# An antibody Fv against the N-terminal domain of RimO

The target is the MTTase N-terminal domain of ribosomal protein uS12 methylthiotransferase RimO from Thermus thermophilus.

Target sequence: AKIGFVSLGCPKALVDSEQILSRLKALGYETSPSYEEAELVIVNTCGFINEAVEESLEVIGEALKENGKVVVTGCLGARPEKIRERHPQVLAITGPGEVERVLEAVQVVLP

Starting Fv, numbered sequentially along each chain: VH: QVQLVQSGAEVKKPGASVKVSCKASGYTFTDALIHWVRQAPGQGLEWMGYIYPANGLTKYNEKFKGKATMTSDTSASTAYMELSSLRSDDTAVYYCARMILQTWAFDYWGQGTTVTVSS VL: DIVMTQSPSTLSASVGDRVTITCKASQSINFYVAWYQQKPGKAPKLLISDASTLQSGVPSRFSGSGSGTEFTLTISSLQPDDFATYFCQQTYSLSGTFGQGTKLEIK

This is the structural model for those sequences.
Amino acid sequence: AKIGFVSLGCPKALVDSEQILSRLKALGYETSPSYEEAELVIVNTCGFINEAVEESLEVIGEALKENGKVVVTGCLGARPEKIRERHPQVLAITGPGEVERVLEAVQVVLP
Amino acid sequence: QVQLVQSGAEVKKPGASVKVSCKASGYTFTDALIHWVRQAPGQGLEWMGYIYPANGLTKYNEKFKGKATMTSDTSASTAYMELSSLRSDDTAVYYCARMILQTWAFDYWGQGTTVTVSS
Amino acid sequence: DIVMTQSPSTLSASVGDRVTITCKASQSINFYVAWYQQKPGKAPKLLISDASTLQSGVPSRFSGSGSGTEFTLTISSLQPDDFATYFCQQTYSLSGTFGQGTKLEIK
């Protein structure tokens, strides 16, 4: 199965993204360069400042519009209320550094 | 408003089977998982497993593998749990509960179905 | 498997008392704990998710705290409606396990 991955630009998100991608490849998932070819999109968010929160919400919205199957993780996922209010159709929300919980969510929604 | 309505109480003899239903309303049935929880008389809550109606995926507590079978019918917005080869220690109240992957907690519960197994 | 251990098993208290129920996890689970209230003959009701997030419609006298391995549920001024059994649950994994419960009785 092909997974799209979007990582928003803080350095701590990069470490999580590398771990998530490595673990997904080990489970037999492939990465996709486009939302259209992906069966699922993971958005690894940033929420350190208000501008990053709004950027994260906009990127989630883009992924939902283009693909429709979105799992959110990263810093904004630790404050999920804004995500639920703005984008109630996301499939799952997890927080930063939660590689195992991301994998568990992905394996449920895309087995 | 989200609601889970379970089928009525059952009295069964040892060796029989029972199928408990859990009808969901007030949300899109395929957007959430349905978990099953057992509570034996005077005891605590015991997680049995889940089904994800969107794709039919199940996961069982090892204790209940071979005992419980979880299914769903998306056209009826209903989850089912069948218990086979009933024994007296299967006497319990069985709950269904909704869980969305945004919170991972069980935010809505069915009213419970009492299953009594006696000879 | 993540084991959740509640204490005390039974708690006697009077209306107006402040009560605290503790739950310990067998491994670090960050803040992924839910608390439920169950009255006799009724289904459990979610009170708190993510250790401290109060569910809509739950009175503000209920609060939760903790992270890692120790978590508490506090009722700041006990009301007659609060006499019930309380369960914690780890929500760290989808195979969420429950504590054994705490029965809160009128003194």

All structures and binding changes here are computed rather than measured, and reflect how a structure prediction model scores each variant's interface.

## CDR-H3 and the flanking loops

The first mutant is H:Q102Y (H: and L: mark the antibody's heavy and light chains; target residues have no prefix). The glutamine lies against V90 and I93 and hydrogen-bonds to the V90 backbone, while its own backbone bonds to R84. The mutant is predicted to bind more weakly. Tyrosine contacts R84 and I93 but gives up V90, perhaps because the ring fits poorly there.

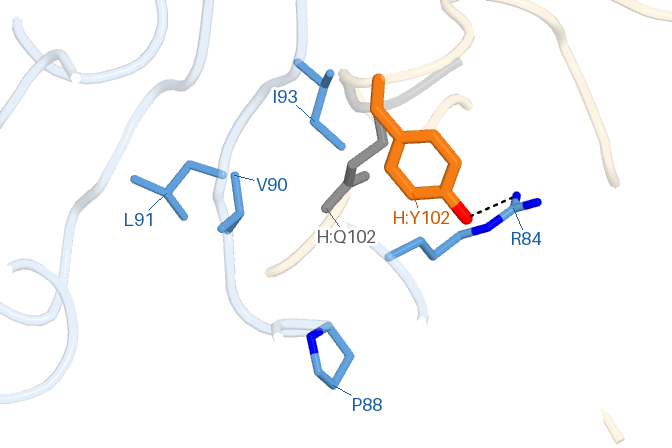
H:Q102Y near R84, V90 and I93, with the old side chain gray, the new one orange and target residues blue. In every panel, a dashed line is a polar contact in that particular model; the text goes by what most predictions agree on, which may be fewer bonds.

Next, H:L57P replaces a leucine resting on V108 and P111, and H:W104R a tryptophan lying over R101 and E104. Predicted binding is about the same. Proline only grazes V108, while arginine bonds to the R101 backbone and forms a salt bridge with E104, gains that the nearby charge of R101 may offset.

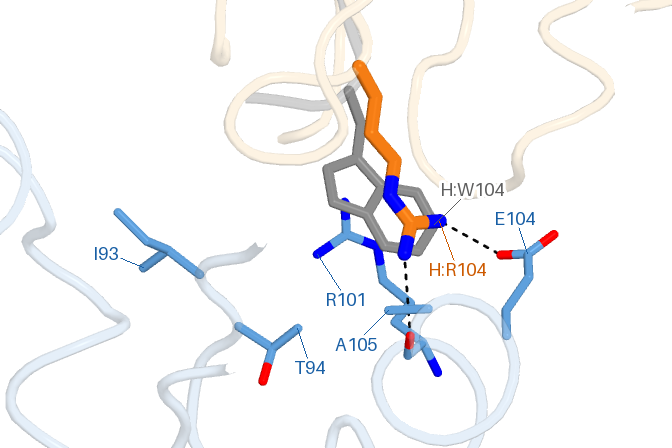
H:W104R beside target R101 and E104.

H:K59Y, at a lysine that brushes E104, is paired with L:L94Y, at a leucine that touches E104 and bonds to it through the backbone. The pair is expected to reduce affinity. H:Y59 makes no lasting contact and L:Y94 adds V108, but hydrogen bonds from H:Q102 to R84 and L:Y32 to R101 disappear, suggesting that added bulk shifts the fit.

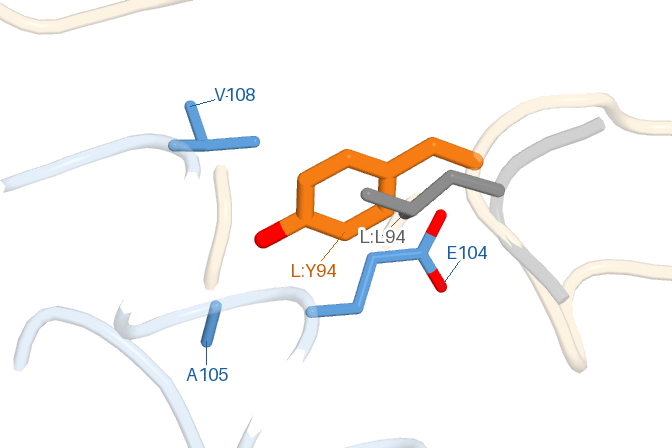
L:L94Y with target E104, A105 and V108.

Made alone, H:K59Y removes the same marginal contact with E104. It is slightly superior by the score and enters the parent sequence. The tyrosine has no steady partner, so the benefit is probably indirect: H:W104 gains a bond to the I93 backbone, although H:Q102 loses its bond to R84. The comparison implicates L:L94Y in the preceding loss.

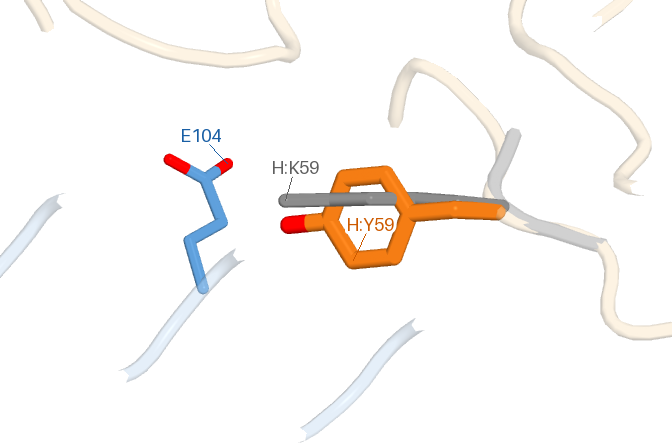
H:K59Y and target E104.

H:Q102T and H:W104R together replace a glutamine contacting R84, P88, V90 and I93 and a tryptophan now contacting I93, T94 and R101. Expected affinity hardly moves, and neither is kept. Threonine nestles among R84, V90, A92 and I93, and arginine again pairs with E104 near R101. CDR-H2 loses contacts with V108, V109 and P111, which may cancel any gain.

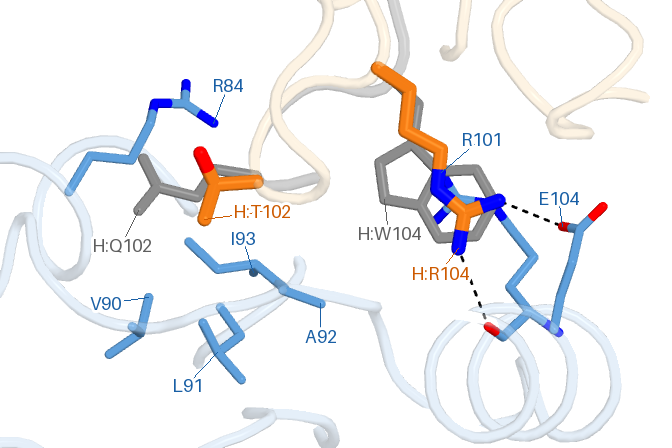
H:Q102T and H:W104R among target R84, V90, I93, R101 and E104.

## Around the target's last helix

H:L57N changes the leucine on V108 and P111, while H:I100Y changes a residue with no steady target contact. This mutant is predicted to bind slightly more tightly, and both replacements are carried forward. Asparagine keeps P111 and hydrogen-bonds to the backbone of Q107 and V108, while H:Y100 stays off the target. An amide suits the exposed carbonyls at a helix end, but neither replacement can be credited separately.

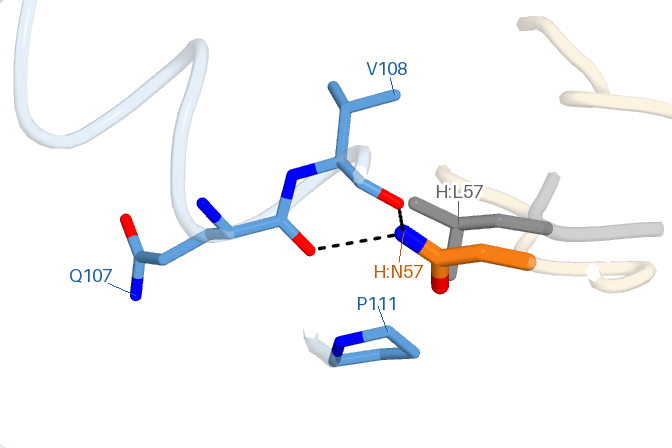
H:L57N beside target Q107, V108 and P111.

L:S93H replaces a serine that only skims E104. The score is essentially unchanged, so serine stays. Histidine leans on E104 and hydrogen-bonds to it, but H:T103 loses contact with R84; one added bond need not improve the whole interface.

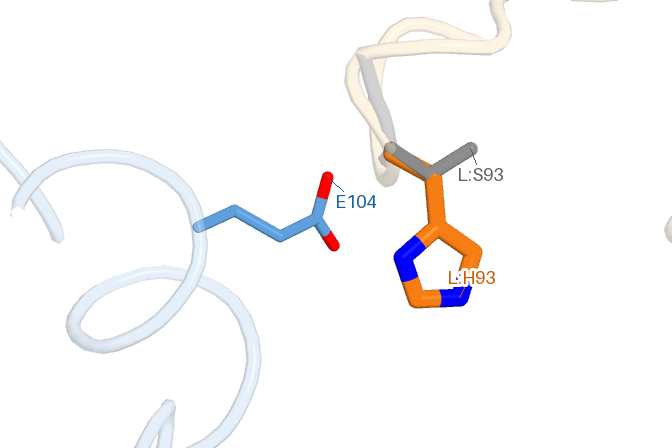
L:S93H next to target E104.

## The strand edge and the neighbouring helix

H:Q102T returns, this time with H:A105V. The glutamine touches I93 and hydrogen-bonds with R84, P88 and V90; the alanine has no regular partner. The pair is expected to enhance affinity and joins the parent sequence. Threonine keeps the backbone bond to R84 and fits against R84, V90, A92 and I93. That compact fit may explain the gain, though H:V105, still off the target, could help by shaping the loop.

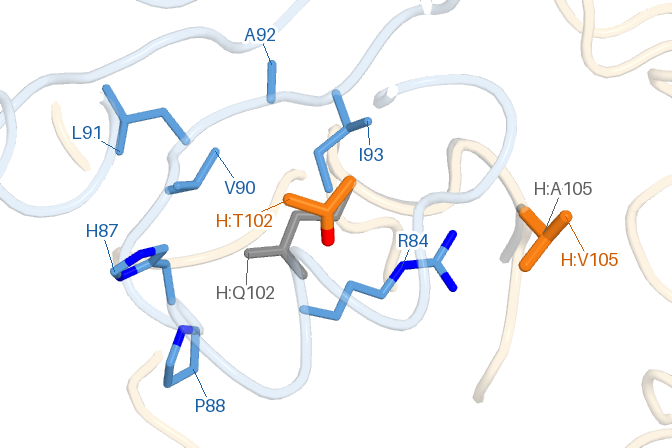
H:Q102T and H:A105V, with target R84, V90, A92 and I93.

H:N55M replaces an asparagine that touches P111 and bonds to the backbone of V108 and V109. Its companion, H:L101K, replaces a leucine that contacts A92 and V108 and pairs backbone to backbone with I93. Predicted binding is far weaker. Methionine merely grazes K69 and V109, lysine lies against L91, and all those hydrogen bonds are gone. Losing the amide or putting a charge in a hydrophobic site could each be costly.

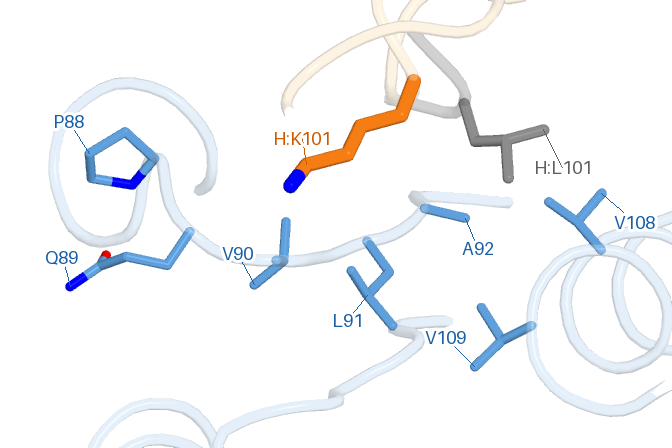
H:L101K with target L91, A92, V108 and V109.

H:N57F removes the amide bonded to Q107 and V108, while L:L94Y again replaces the leucine on E104. The result is inferior by the score. Phenylalanine lies on V108 and P111, and tyrosine extends to A105 and V108. H:L33 loses V108 and H:L101 loses its bond to I93, as if the rings crowd their neighbours. Both mutants carrying L:L94Y thus fare worse.

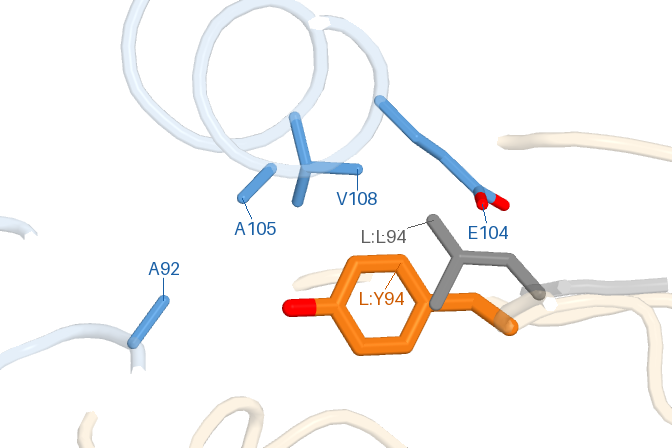
L:L94Y with target A92, E104, A105 and V108.

In the next mutant, H:Y50W enlarges a ring on V108, and H:W104Q removes one that covers T94 and R101 and bonds to the I93 backbone. It is predicted to bind more weakly. H:W50 still touches V108, but H:Q104 makes only a hydrogen bond to R101, and the bond between H:L101 and I93 also goes. A loosened hold on the strand is the likely cause.

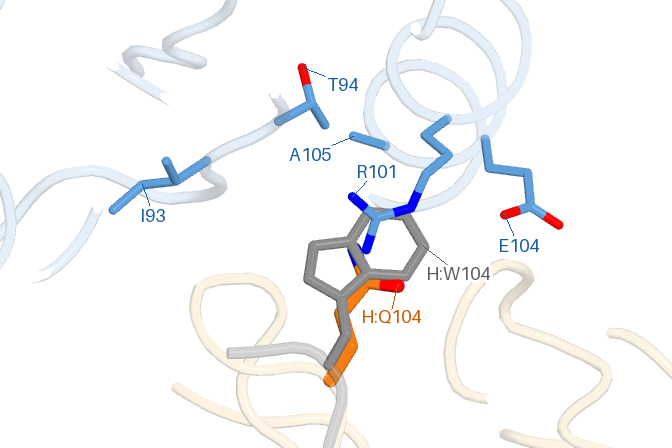
H:W104Q near target I93, T94 and R101.

H:T102I alone replaces the threonine seated among R84, V90, A92 and I93. This is expected to reduce affinity. Isoleucine keeps V90, I93 and the bond to R84, and adds a backbone bond with L91. H:L101, however, moves from A92 to L91 and loses its bond to I93, so the larger side chain appears to displace the loop along the strand.

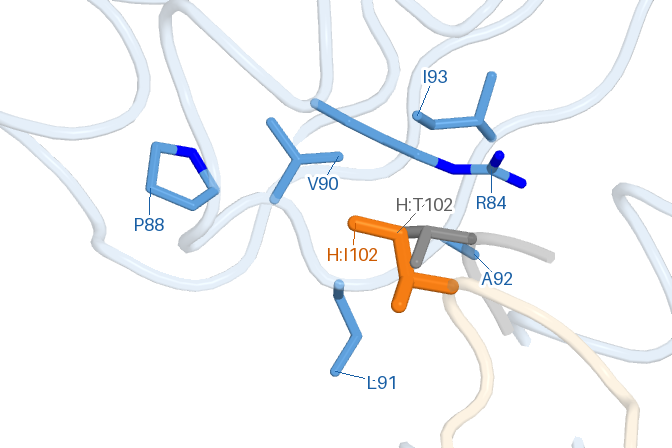
H:T102I among target R84, V90, L91, A92 and I93.

## The helix face and the light-chain rim

H:Y50M and L:L94N replace side chains resting on V108 and E104, respectively. The mutant scores about level with the parent sequence and is set aside. Methionine maintains the V108 contact and asparagine the backbone bond to E104, which may be most of what these positions need to supply.

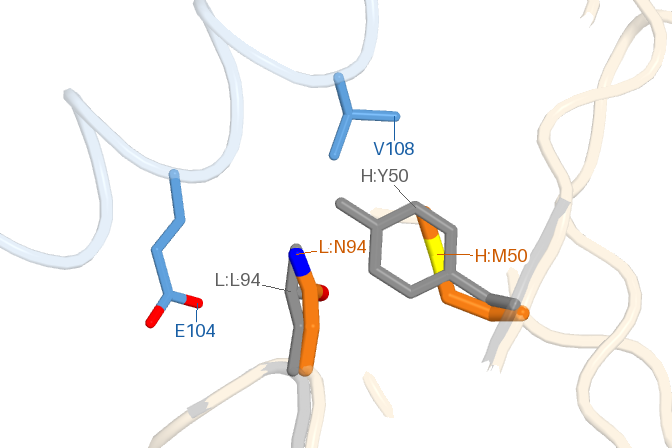
L:L94N and H:Y50M with target E104 and V108.

L:F31V shortens a side chain that scarcely reaches A78. No real change in affinity is predicted, and phenylalanine remains. Valine has no steady contact, so the ring probably contributes little.

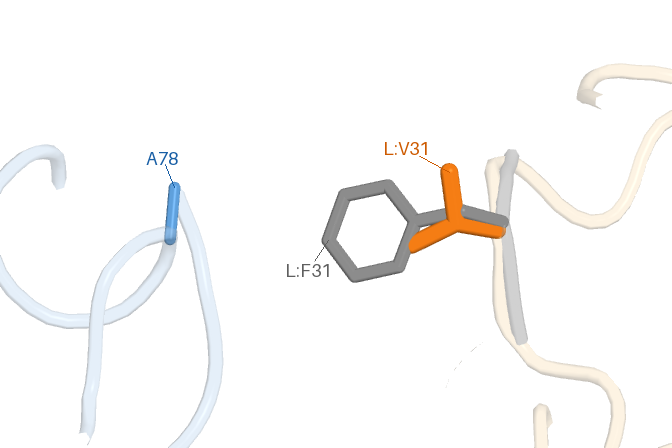
L:F31V and target A78.

L:Y92H replaces a tyrosine that lies against R101 and bonds to it through the backbone. Modelled binding is much the same, leaving the parent sequence unchanged. Histidine keeps only the backbone bond, suggesting that the ring's contact is dispensable.

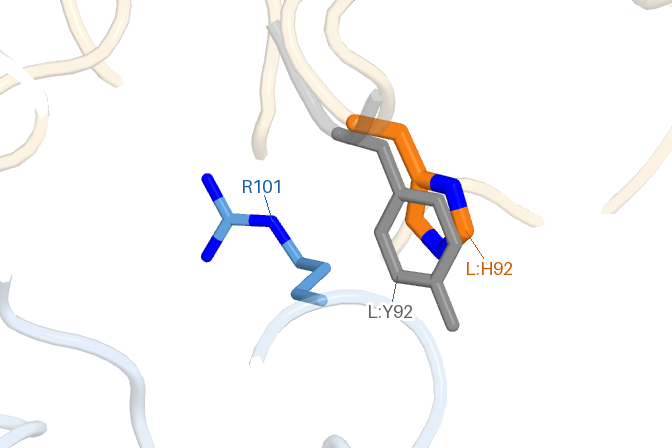
L:Y92H beside target R101.

## Heavy-chain contacts near R84 and P111

H:N57V removes the amide bonded to Q107 and V108, and H:T102G removes the side chain among R84, V90, A92 and I93. Together they are predicted to bind more weakly. Valine retains only P111, and glycine only the backbone bond to R84. Lost packing and a more flexible loop are plausible causes, though valine may contribute.

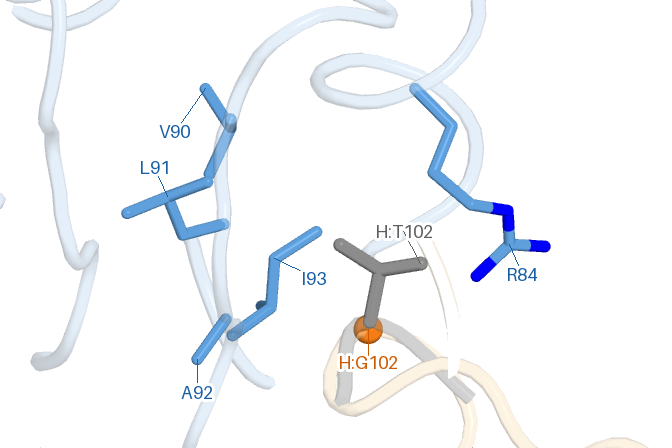
H:T102G with target R84, V90, A92 and I93.

H:I34M alters a residue without a steady target contact, and H:T103D one that leans on R84. The score shows little difference, and neither is retained. Methionine stays off the target, while aspartate hardly reaches R84 and forms no salt bridge, which may be why its complementary charge brings no evident gain.

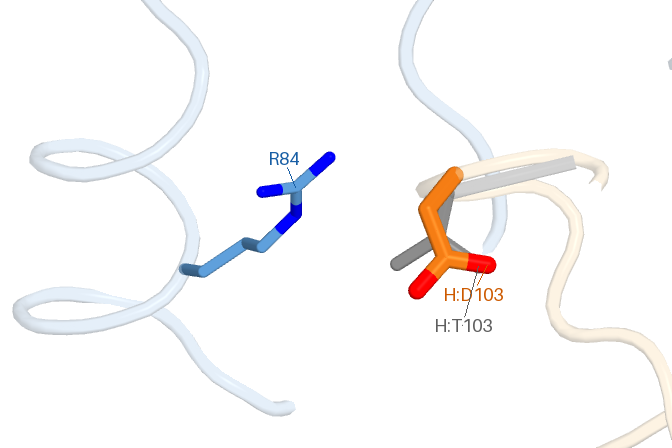
H:T103D near target R84.

H:N57A is then combined with H:T103D, replacing the asparagine on Q107, V108 and P111 and the threonine on R84. Predicted affinity is about unchanged, and the parent sequence stands. Alanine keeps only P111, and aspartate again just brushes R84. The H:N57 hydrogen bonds therefore seem dispensable, which points toward glycine as the liability in the H:N57V, H:T102G pair.

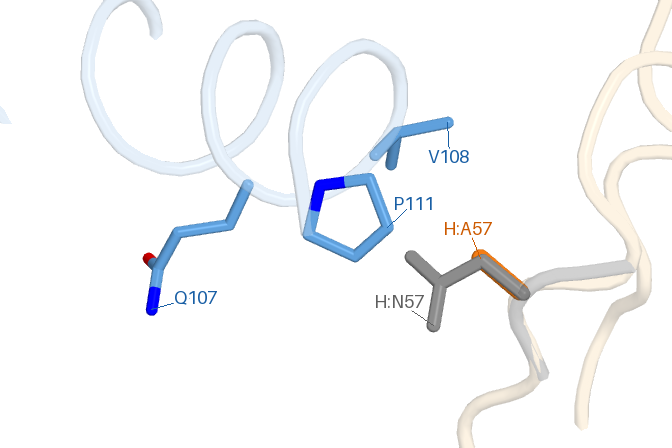
H:N57A beside target Q107, V108 and P111.

## The whole interface

The best design carries H:L57N, H:K59Y, H:I100Y, H:Q102T and H:A105V. It is far superior to the starting Fv by the score, and its interface is predicted with confidence.

Final sequence: VH: QVQLVQSGAEVKKPGASVKVSCKASGYTFTDALIHWVRQAPGQGLEWMGYIYPANGNTYYNEKFKGKATMTSDTSASTAYMELSSLRSDDTAVYYCARMYLTTWVFDYWGQGTTVTVSS VL: DIVMTQSPSTLSASVGDRVTITCKASQSINFYVAWYQQKPGKAPKLLISDASTLQSGVPSRFSGSGSGTEFTLTISSLQPDDFATYFCQQTYSLSGTFGQGTKLEIK

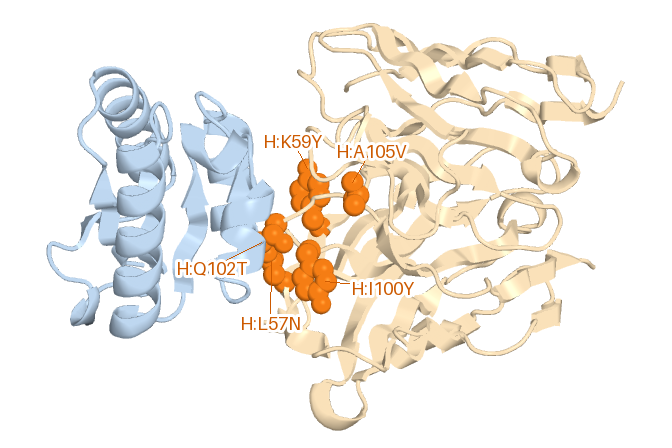
The final complex, with the target pale blue, the binder pale orange and side chains that differ from the start as orange spheres.

The predictions favor a CDR-H3 seated along the target's strand. Leucine at H:101 covers A92 and V108 and pairs its backbone with I93, and every mutant that loses this bond scores worse. Compact threonine suits H:102, where tyrosine and isoleucine each lose ground and glycine probably does too. Tryptophan at H:104 spans I93, T94 and R101; in paired replacements, arginine appears tolerated there and glutamine less so.

At the helix end, the favored arrangement surrounds V108 with hydrophobic side chains at H:33, H:50 and H:52 and offers the target backbone an amide at H:55. H:57 is more permissive, with alanine apparently serving about as well as asparagine. The light chain holds E98 and R101 through L:Y32, and R101 and E104 through the backbone of L:91, L:92 and L:94. H:Y59, H:Y100 and H:V105 belong to the best design, although direct contacts do not explain any benefit from them.

The predictions argue against tyrosine at L:94, against combining lysine at H:101 with methionine at H:55, and against added bulk that gains a local contact while pulling CDR-H3 off the strand.